# Nanobody substitutions against a Rhodococcus SnoaL-like protein

The target is a SnoaL-like domain-containing protein from Rhodococcus, possibly just one domain of it. The site spans helices, strands and loops, with hydrophobic patches bordered by charged side chains.

Target sequence: MIGTHSITETSLGGDTERFLAFVSPEVVVEEPEFLSYGGKYQGFAGFQELFATLASKFDLAGMTVDRLVVDGDYVCAFGRVPILGGDDLVSFAERSIFENGKVTNFRVYLYDTGDLGVGRDPERLVL

Starting nanobody: QVQLVESGGGSAQPGGSLRLSCAVSGSTDNILAMGWFRQAPGKQRELVARIIRAGNSPNYADSVKGRFTISRDNGWNTVYLQSNSLKPEDSAVYYCNVVEPVESLLVLEDYWGQGTQVTVSS

Predicted starting complex, target first:
């Protein structure tokens, strides 16, 4: 090995050992309530359900993390992700809380929604 | 991107000590964790110690607890492994590891050093 990076397979479908190294089995992921898939997702099963939904709406391979900010147990990743089937990039912040070296809570914030309104549940849209 | 260079490996007697160092070049702004892994002949690479930037709490393999100490400088430019009370079972190639998020905090990328040999006399 020569110090170059490798692409990890840390998605919930691929690398359970690595996922468990950084994520608590009691994890909660919070998605914005105004989205059709918004709300809280509990545990590994909830996380797997959410990931499948995200993969159907976003080009996850095109996602980038622009900046990581750390203060104590709080970590916020700022990034962008392309929406599948269009040209829009969605800017997001992903705030994580660590306890005993593992993430116990994720909360996602969106700066803009791009074309996410297309295909949203209209009953969840706040105007 | 980051590049990693280990140093401080070598030979030791049982009960001896070695201090491993890993110099990190490139931007350290997005580092989530640093650590040390080792691989003995015929065995899989195993985690020895890790320190996660959030909370700054080290974690150790059971086999090295109380004998090894991981630390880093304030800028995350260097990570150290102080390896005390060495045993023949500690003989392995030791690799520095840096973890950064690629797509989110759950989609991570590893960077690895070339490795440094630690040999403890039997």
């Amino acid at each position: 090995m020569i110090g170059t990076h490798s692409i990890t397979e840390t998605s919930l479908g691929g690398d359970t050992e690595r996922f468990l190294a950084f994520v608590s089995p009691e994890v909660v992921v919070e998605e914005p309530e105004f989205l059709s898939y918004g709300g809280k997702y509990q545990g590994f099963a909830g996380f797997q359900e959410l990931f499948a939904t995200l993969a159907s709406k976003f080009d996850l391979a095109g996602m980038t993390v622009d900046r990581l900010v750390v203060d104590g147990d709080y970590v916020c990743a700022f990034g962008r992700v392309p929406i599948l089937g269009g040209d829009d990039l969605v800017s997001f912040a992903e705030r994580s809380i660590f306890e005993n070296g593992k993430v116990t809570n994720f909360r996602v914030y969106l700066y803009d929604t791009g074309d996410l309104g297309v295909g949203r549940d209209p009953e969840r849209l706040v105007l | 991107q980051v590049q990693l260079v280990e140093s401080g490996g070598g030979s030791a007697q049982p009960g001896g000590s070695l201090r491993l160092s890993c110099a990190v070049s490139g931007s350290t702004d997005n580092i989530l964790a640093m650590g040390w892994f080792r691989q003995a002949p015929g065995k899989q690479r195993e985690l020895v110690a890790r320190i996660i930037r959030a909370g700054n709490s080290p974690n150790y393999a059971d086999s090295v607890k109380g004998r090894f100490t991981i630390s880093r400088d304030n800028g995350w430019n260097t990570v150290y492994l102080q390896s005390n009370s060495l045993k023949p079972e500690d003989s392995a190639v030791y690799y520095c590891n840096v973890v950064e998020p690629v797509e989110s905090l759950l989609v991570l990328e590893d960077y690895w050093g070339q490795g440094t040999q630690v040999t403890v006399s039997s």

Numbering runs sequentially along each chain, without an antibody scheme. All structures here are models, and the binding effects are predicted from their interfaces rather than measured. Each candidate is built on the current lead, the best design so far, and compared with it.

## CDR2 and the strand around target Val70

The first candidate is R53L, at a CDR2 arginine that packs against target Val70. Computed binding goes down. Leucine only grazes Val70, so arginine's reach may matter more than added hydrophobicity.

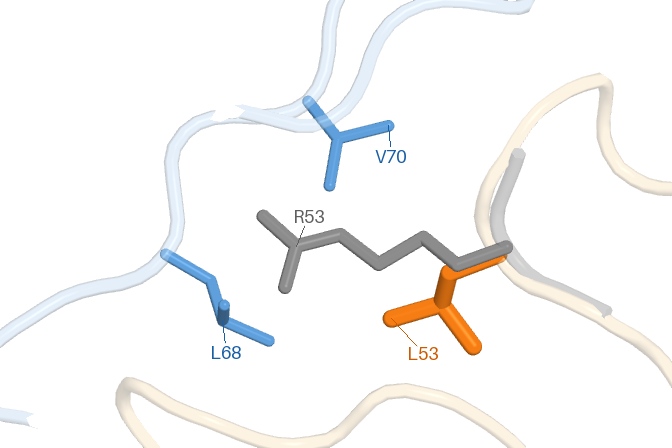
R53L beside target Leu68 and Val70, with the old side chain gray, the new one orange and target residues blue. Throughout, dashed lines are the polar contacts of just the one model drawn; the discussion ignores those that don't recur across predictions.

In S57V/P101L, the nanobody's Ser57 has no steady contact, while its CDR3 Pro101 rests on target Val65 and Leu68. The calculation favors the pair, which becomes the current lead. Val57 now packs on target Asn100 and Gly101, and Leu101 keeps proline's partners. The nanobody's Asn30 also gains a hydrogen bond to the target's Val65 backbone, though CDR3 loses some hydrophobic contacts. The added packing plausibly helps, but neither substitution can be credited alone.

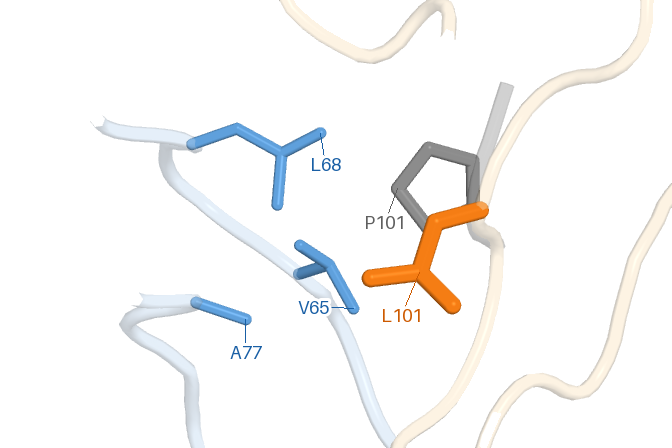
P101L with target Val65, Leu68 and Ala77.

## The target's Arg18, Phe22 and Phe98 face

D29N/L108K changes CDR1 Asp29, salt-bridged to target Arg67, and CDR3 Leu108, which lies against target Phe22. The predicted effect is strongly negative, and no reliable pose emerges. Losing the charge pair could be responsible, as could placing lysine on a hydrophobic patch near target Arg18.

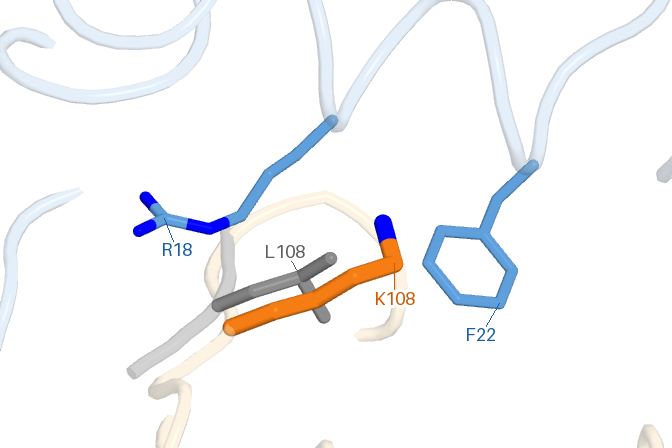
L108K with target Arg18 and Phe22.

A54S adds a hydroxyl to the CDR2 alanine that packs on target Phe98. Computed binding drops sharply. The model cannot place the nanobody with confidence, so contacts offer no explanation, but a snug nonpolar spot might leave a hydroxyl without a partner.

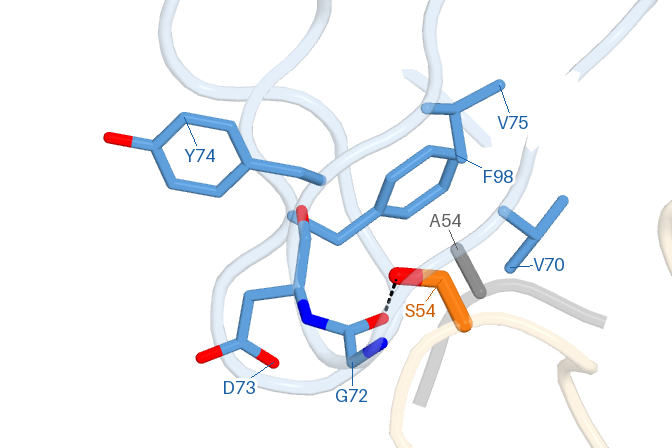
A54S with target Val70, Asp73, Val75 and Phe98.

Next is D110F, replacing the CDR3 aspartate that forms a salt bridge with target Arg18. It is strongly disfavored by the calculation, and the pose becomes uncertain. Phenylalanine cannot pair with arginine's charge, which suggests the bridge helps anchor the loop.

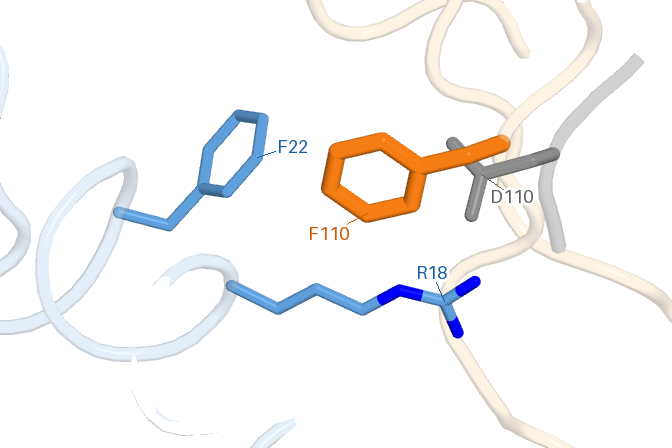
D110F with target Arg18 and Phe22.

## CDR3 and its neighboring contacts

V107T/Y111V alters two nanobody residues that only brush the target, Val107 at Phe51 and Tyr111 at Thr4. The predicted effect is negative. Thr107 packs on target His5, Val111 has no steady partner, and the pose shifts, costing CDR3 residues 103 and 104 their packing on target Met63. That rearrangement may matter more than either original contact.

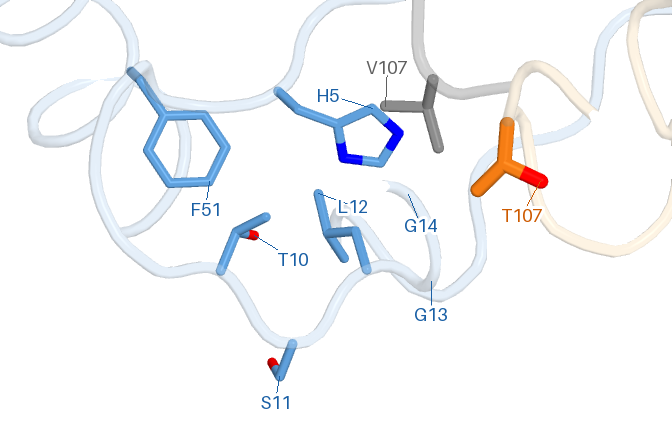
V107T with target His5, Thr10 and Phe51.

E103G removes a CDR3 side chain that packs on target Met63. Computed binding goes up substantially, making this the current lead. Gly103 itself hardly contacts target Met63 and Val65, but the nanobody's Ser104 gains a hydrogen bond to target Glu94, and its Leu105 reaches target Phe51. Its Leu101 loses target Val65. Glycine probably lets the loop bend so that its neighbors seat better, and it also takes a charge away from a hydrophobic patch.

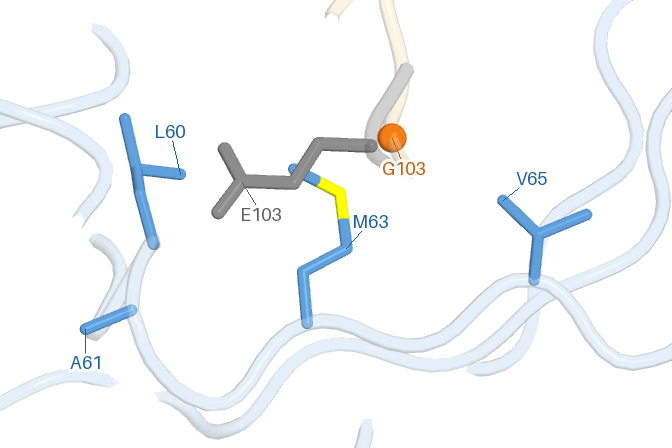
E103G with target Leu60, Ala61, Met63 and Val65.

## The nanobody's grip on target Phe22

Both nanobody residues changed in R50F/L108V pack on target Phe22. The calculation disfavors this candidate. Neither replacement holds a steady contact, and in the shifted pose the nanobody's Leu105 and Val107 leave target Phe51. Both new residues are hydrophobic, so reach and shape seem to be what is missing.

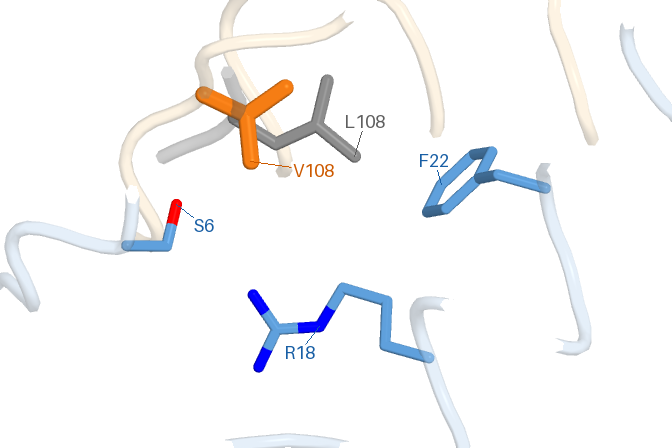
L108V with target Ser6, Arg18 and Phe22.

I52T/E109I changes CDR2 Ile52, which packs on target Phe22, Phe98 and Gly101, and CDR3 Glu109, which grazes target Arg18. Computed binding falls. Thr52 keeps two partners but loses Phe22, while Ile109 just brushes target Ile7 and Thr8. The pose also moves, bringing the nanobody's Arg50 near target Arg18. Thinner packing and a poorer charge balance could both contribute.

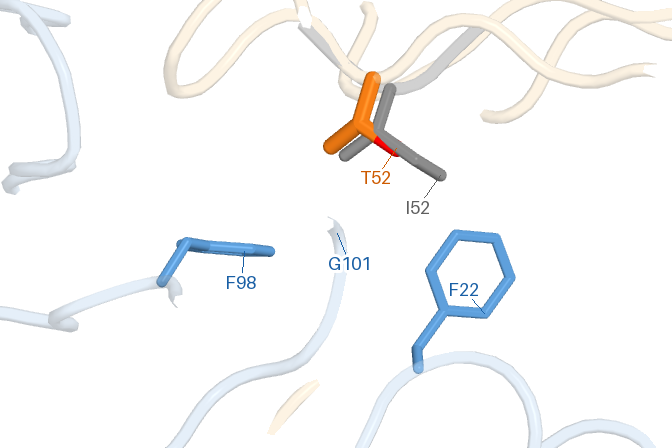
I52T with target Phe22, Phe98 and Gly101.

With A54Y/L108A, the nanobody residue on target Phe98 grows and one on target Phe22 shrinks. The predicted effect is strongly negative, with no dependable pose. Tyrosine may be too bulky and alanine too short, though their effects cannot be separated.

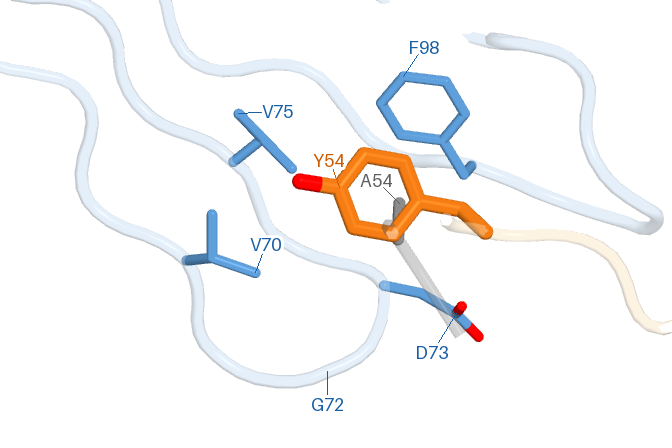
A54Y with target Val70, Asp73, Val75 and Phe98.

## CDR3 contacts and the CDR2 turn

V107G removes the CDR3 side chain now packing on target Ile7 and Phe51. Computed binding is essentially unchanged, and the current lead stays. Glycine has no steady contact, and the nanobody's Leu105 also loses target Phe51. Those contacts may be dispensable, or loop flexibility may compensate.

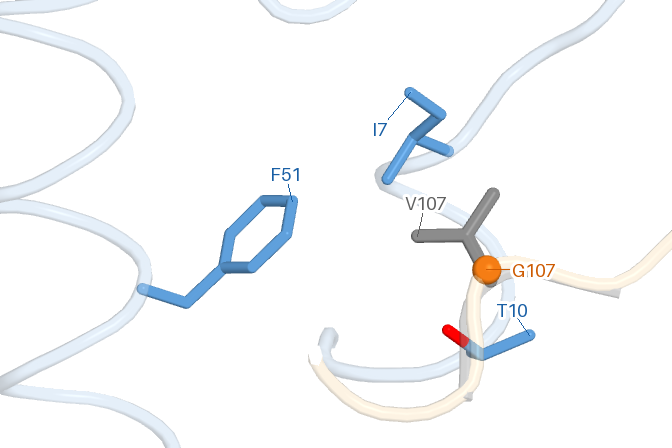
V107G with target Ile7, Thr10 and Phe51.

G55F replaces the CDR2 glycine whose backbone hydrogen-bonds to that of target Gly72. It is disfavored by the calculation. The pose shifts, the bond disappears, and the ring takes over target Asn100 and Gly101 from the nanobody's Val57. It appears to give up a backbone bond for packing the design already had.

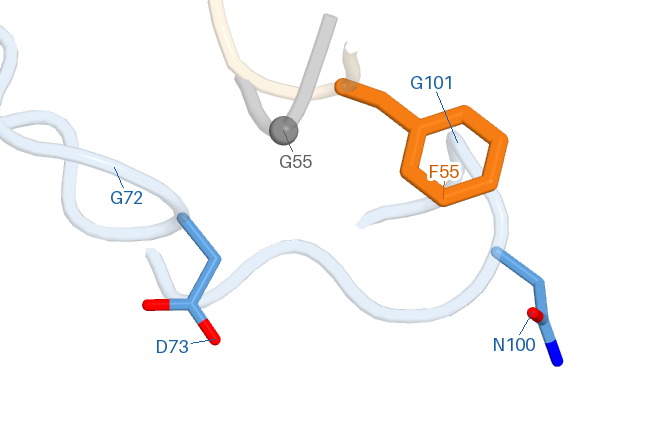
G55F with target Gly72, Asp73, Asn100 and Gly101.

D29M/G103Q changes two light contacts, the nanobody's Asp29 now grazing target Leu68 and its Gly103 near target Met63 and Val65. Computed binding goes down. Met29 packs on target Arg67, while Gln103 packs on target Met63 and hydrogen-bonds to the target's Leu60 backbone. However, the pose shifts and the nanobody's Ser104 loses its bond to target Glu94. This fits a preference for glycine at 103, although Met29 may share the blame.

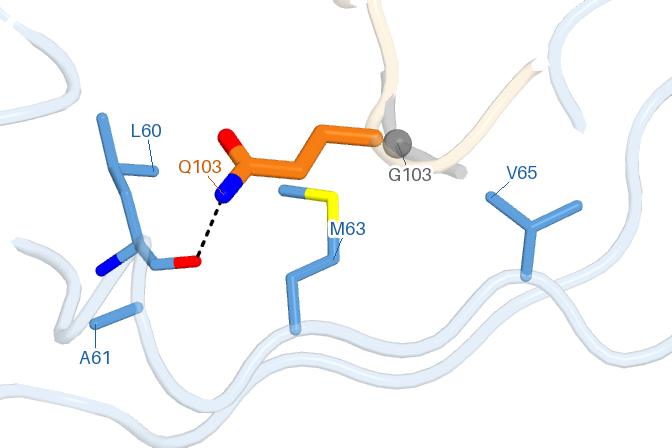
G103Q with target Leu60, Ala61, Met63 and Val65.

G55Y/V107A revisits the nanobody's Gly55, bonded to target Gly72, and its Val107, packed on target Ile7 and Phe51. The predicted effect is negative. Tyr55 loses the backbone bond and displaces Val57 just as phenylalanine did, Ala107 has no steady contact, and the bond from Ser104 to target Glu94 goes. Given the single substitutions at these positions, tyrosine is the likelier cause.

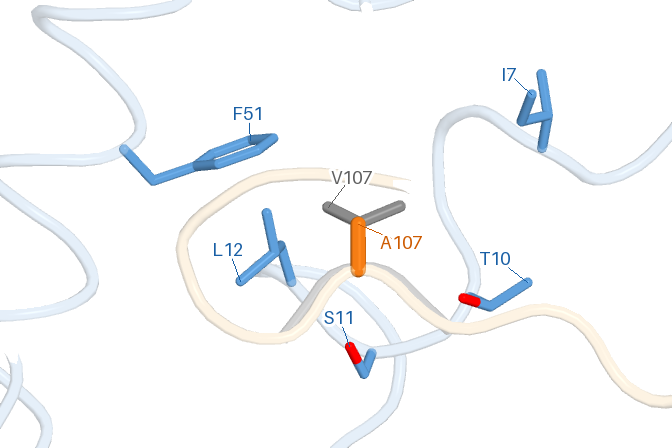
V107A with target Ile7, Thr10 and Phe51.

## CDR1 and the flanking loops

I31F/L32F enlarges CDR1 Ile31, which skims target Leu68, and Leu32, which packs on target Phe22 and Phe98. Computed binding goes up, and the pair joins the current lead. Both phenylalanines keep their predecessors' contacts. Meanwhile, the nanobody's Ala33 and Val99 lose target Phe22, its Ile52 loses target Phe98, and its Arg50 approaches target Arg18. The contacts alone do not explain the gain. Phe32 may fill the space by the two target rings better, but it is never tested alone.

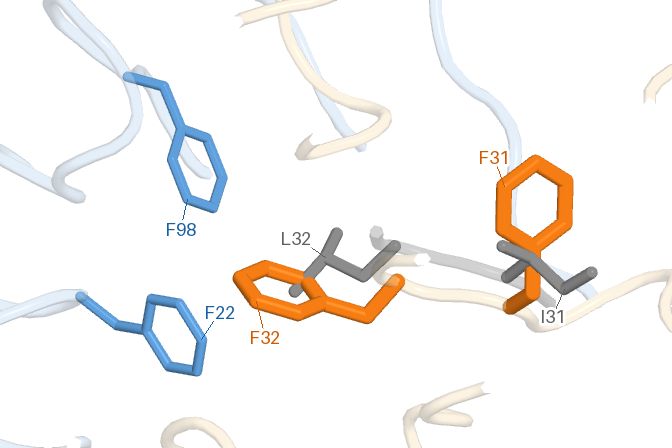
I31F/L32F with target Phe22 and Phe98.

V57L/G103V enlarges the nanobody's Val57, packed on target Asn100 and Gly101, and its Gly103, lightly touching target Met63 and Val65. The calculation strongly disfavors it. Leu57 keeps only Asn100. The new valine packs on Met63, but the nanobody's Ser104 loses that contact and its Leu105 leaves target Leu50 and Phe51. A branched residue at 103 may distort the loop, with Leu57 possibly adding to the cost.

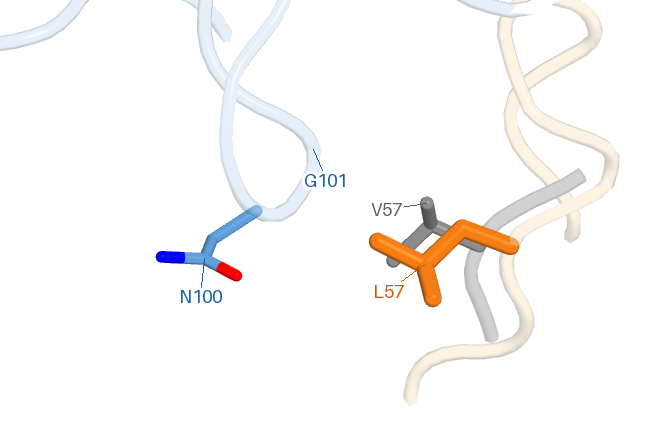
V57L with target Asn100 and Gly101.

## The whole interface

The best design carries I31F/L32F/S57V/P101L/E103G. Its computed binding is far above that of the starting nanobody, and its modelled interface is confident.

Final nanobody: QVQLVESGGGSAQPGGSLRLSCAVSGSTDNFFAMGWFRQAPGKQRELVARIIRAGNVPNYADSVKGRFTISRDNGWNTVYLQSNSLKPEDSAVYYCNVVELVGSLLVLEDYWGQGTQVTVSS

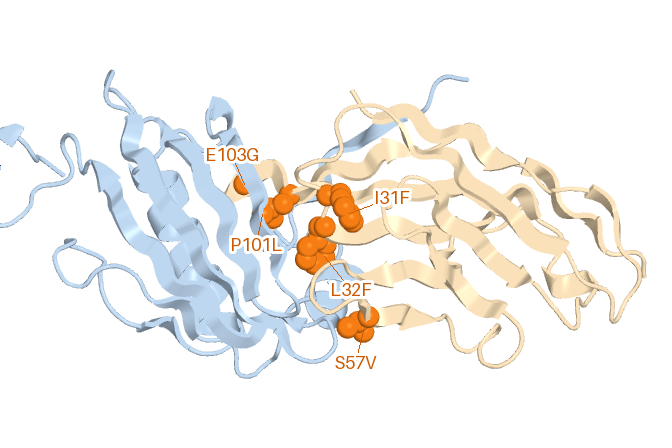
The final complex, with the target pale blue, the nanobody pale orange and side chains that differ from the start as orange spheres.

The predictions favor hydrophobic cover over target Phe22 and Phe98, supplied by nanobody Phe32, Ile52, Leu108 and the small Ala54. Nearby, they favor a long Arg53 on target Val70 and designs with Val57 on target Asn100 and Gly101.

In CDR3, the favored arrangement has Leu101 on target Leu68 and glycine at 103. Ser104 bonds to target Glu94, while Leu105 sits among target Val29, Phe47, Leu50, Phe51 and Phe106. The end of the loop forms backbone hydrogen bonds along the target's N-terminal strand, with the nanobody's Asp110 paired to target Arg18. Nanobody position 107 seems to need no side chain.

The predictions argue against a hydroxyl at nanobody position 54, aromatic rings at 55 and losing the acid at 110. On evidence partly from paired substitutions, they also discourage a side chain at 103 and shorter or charged residues at 108.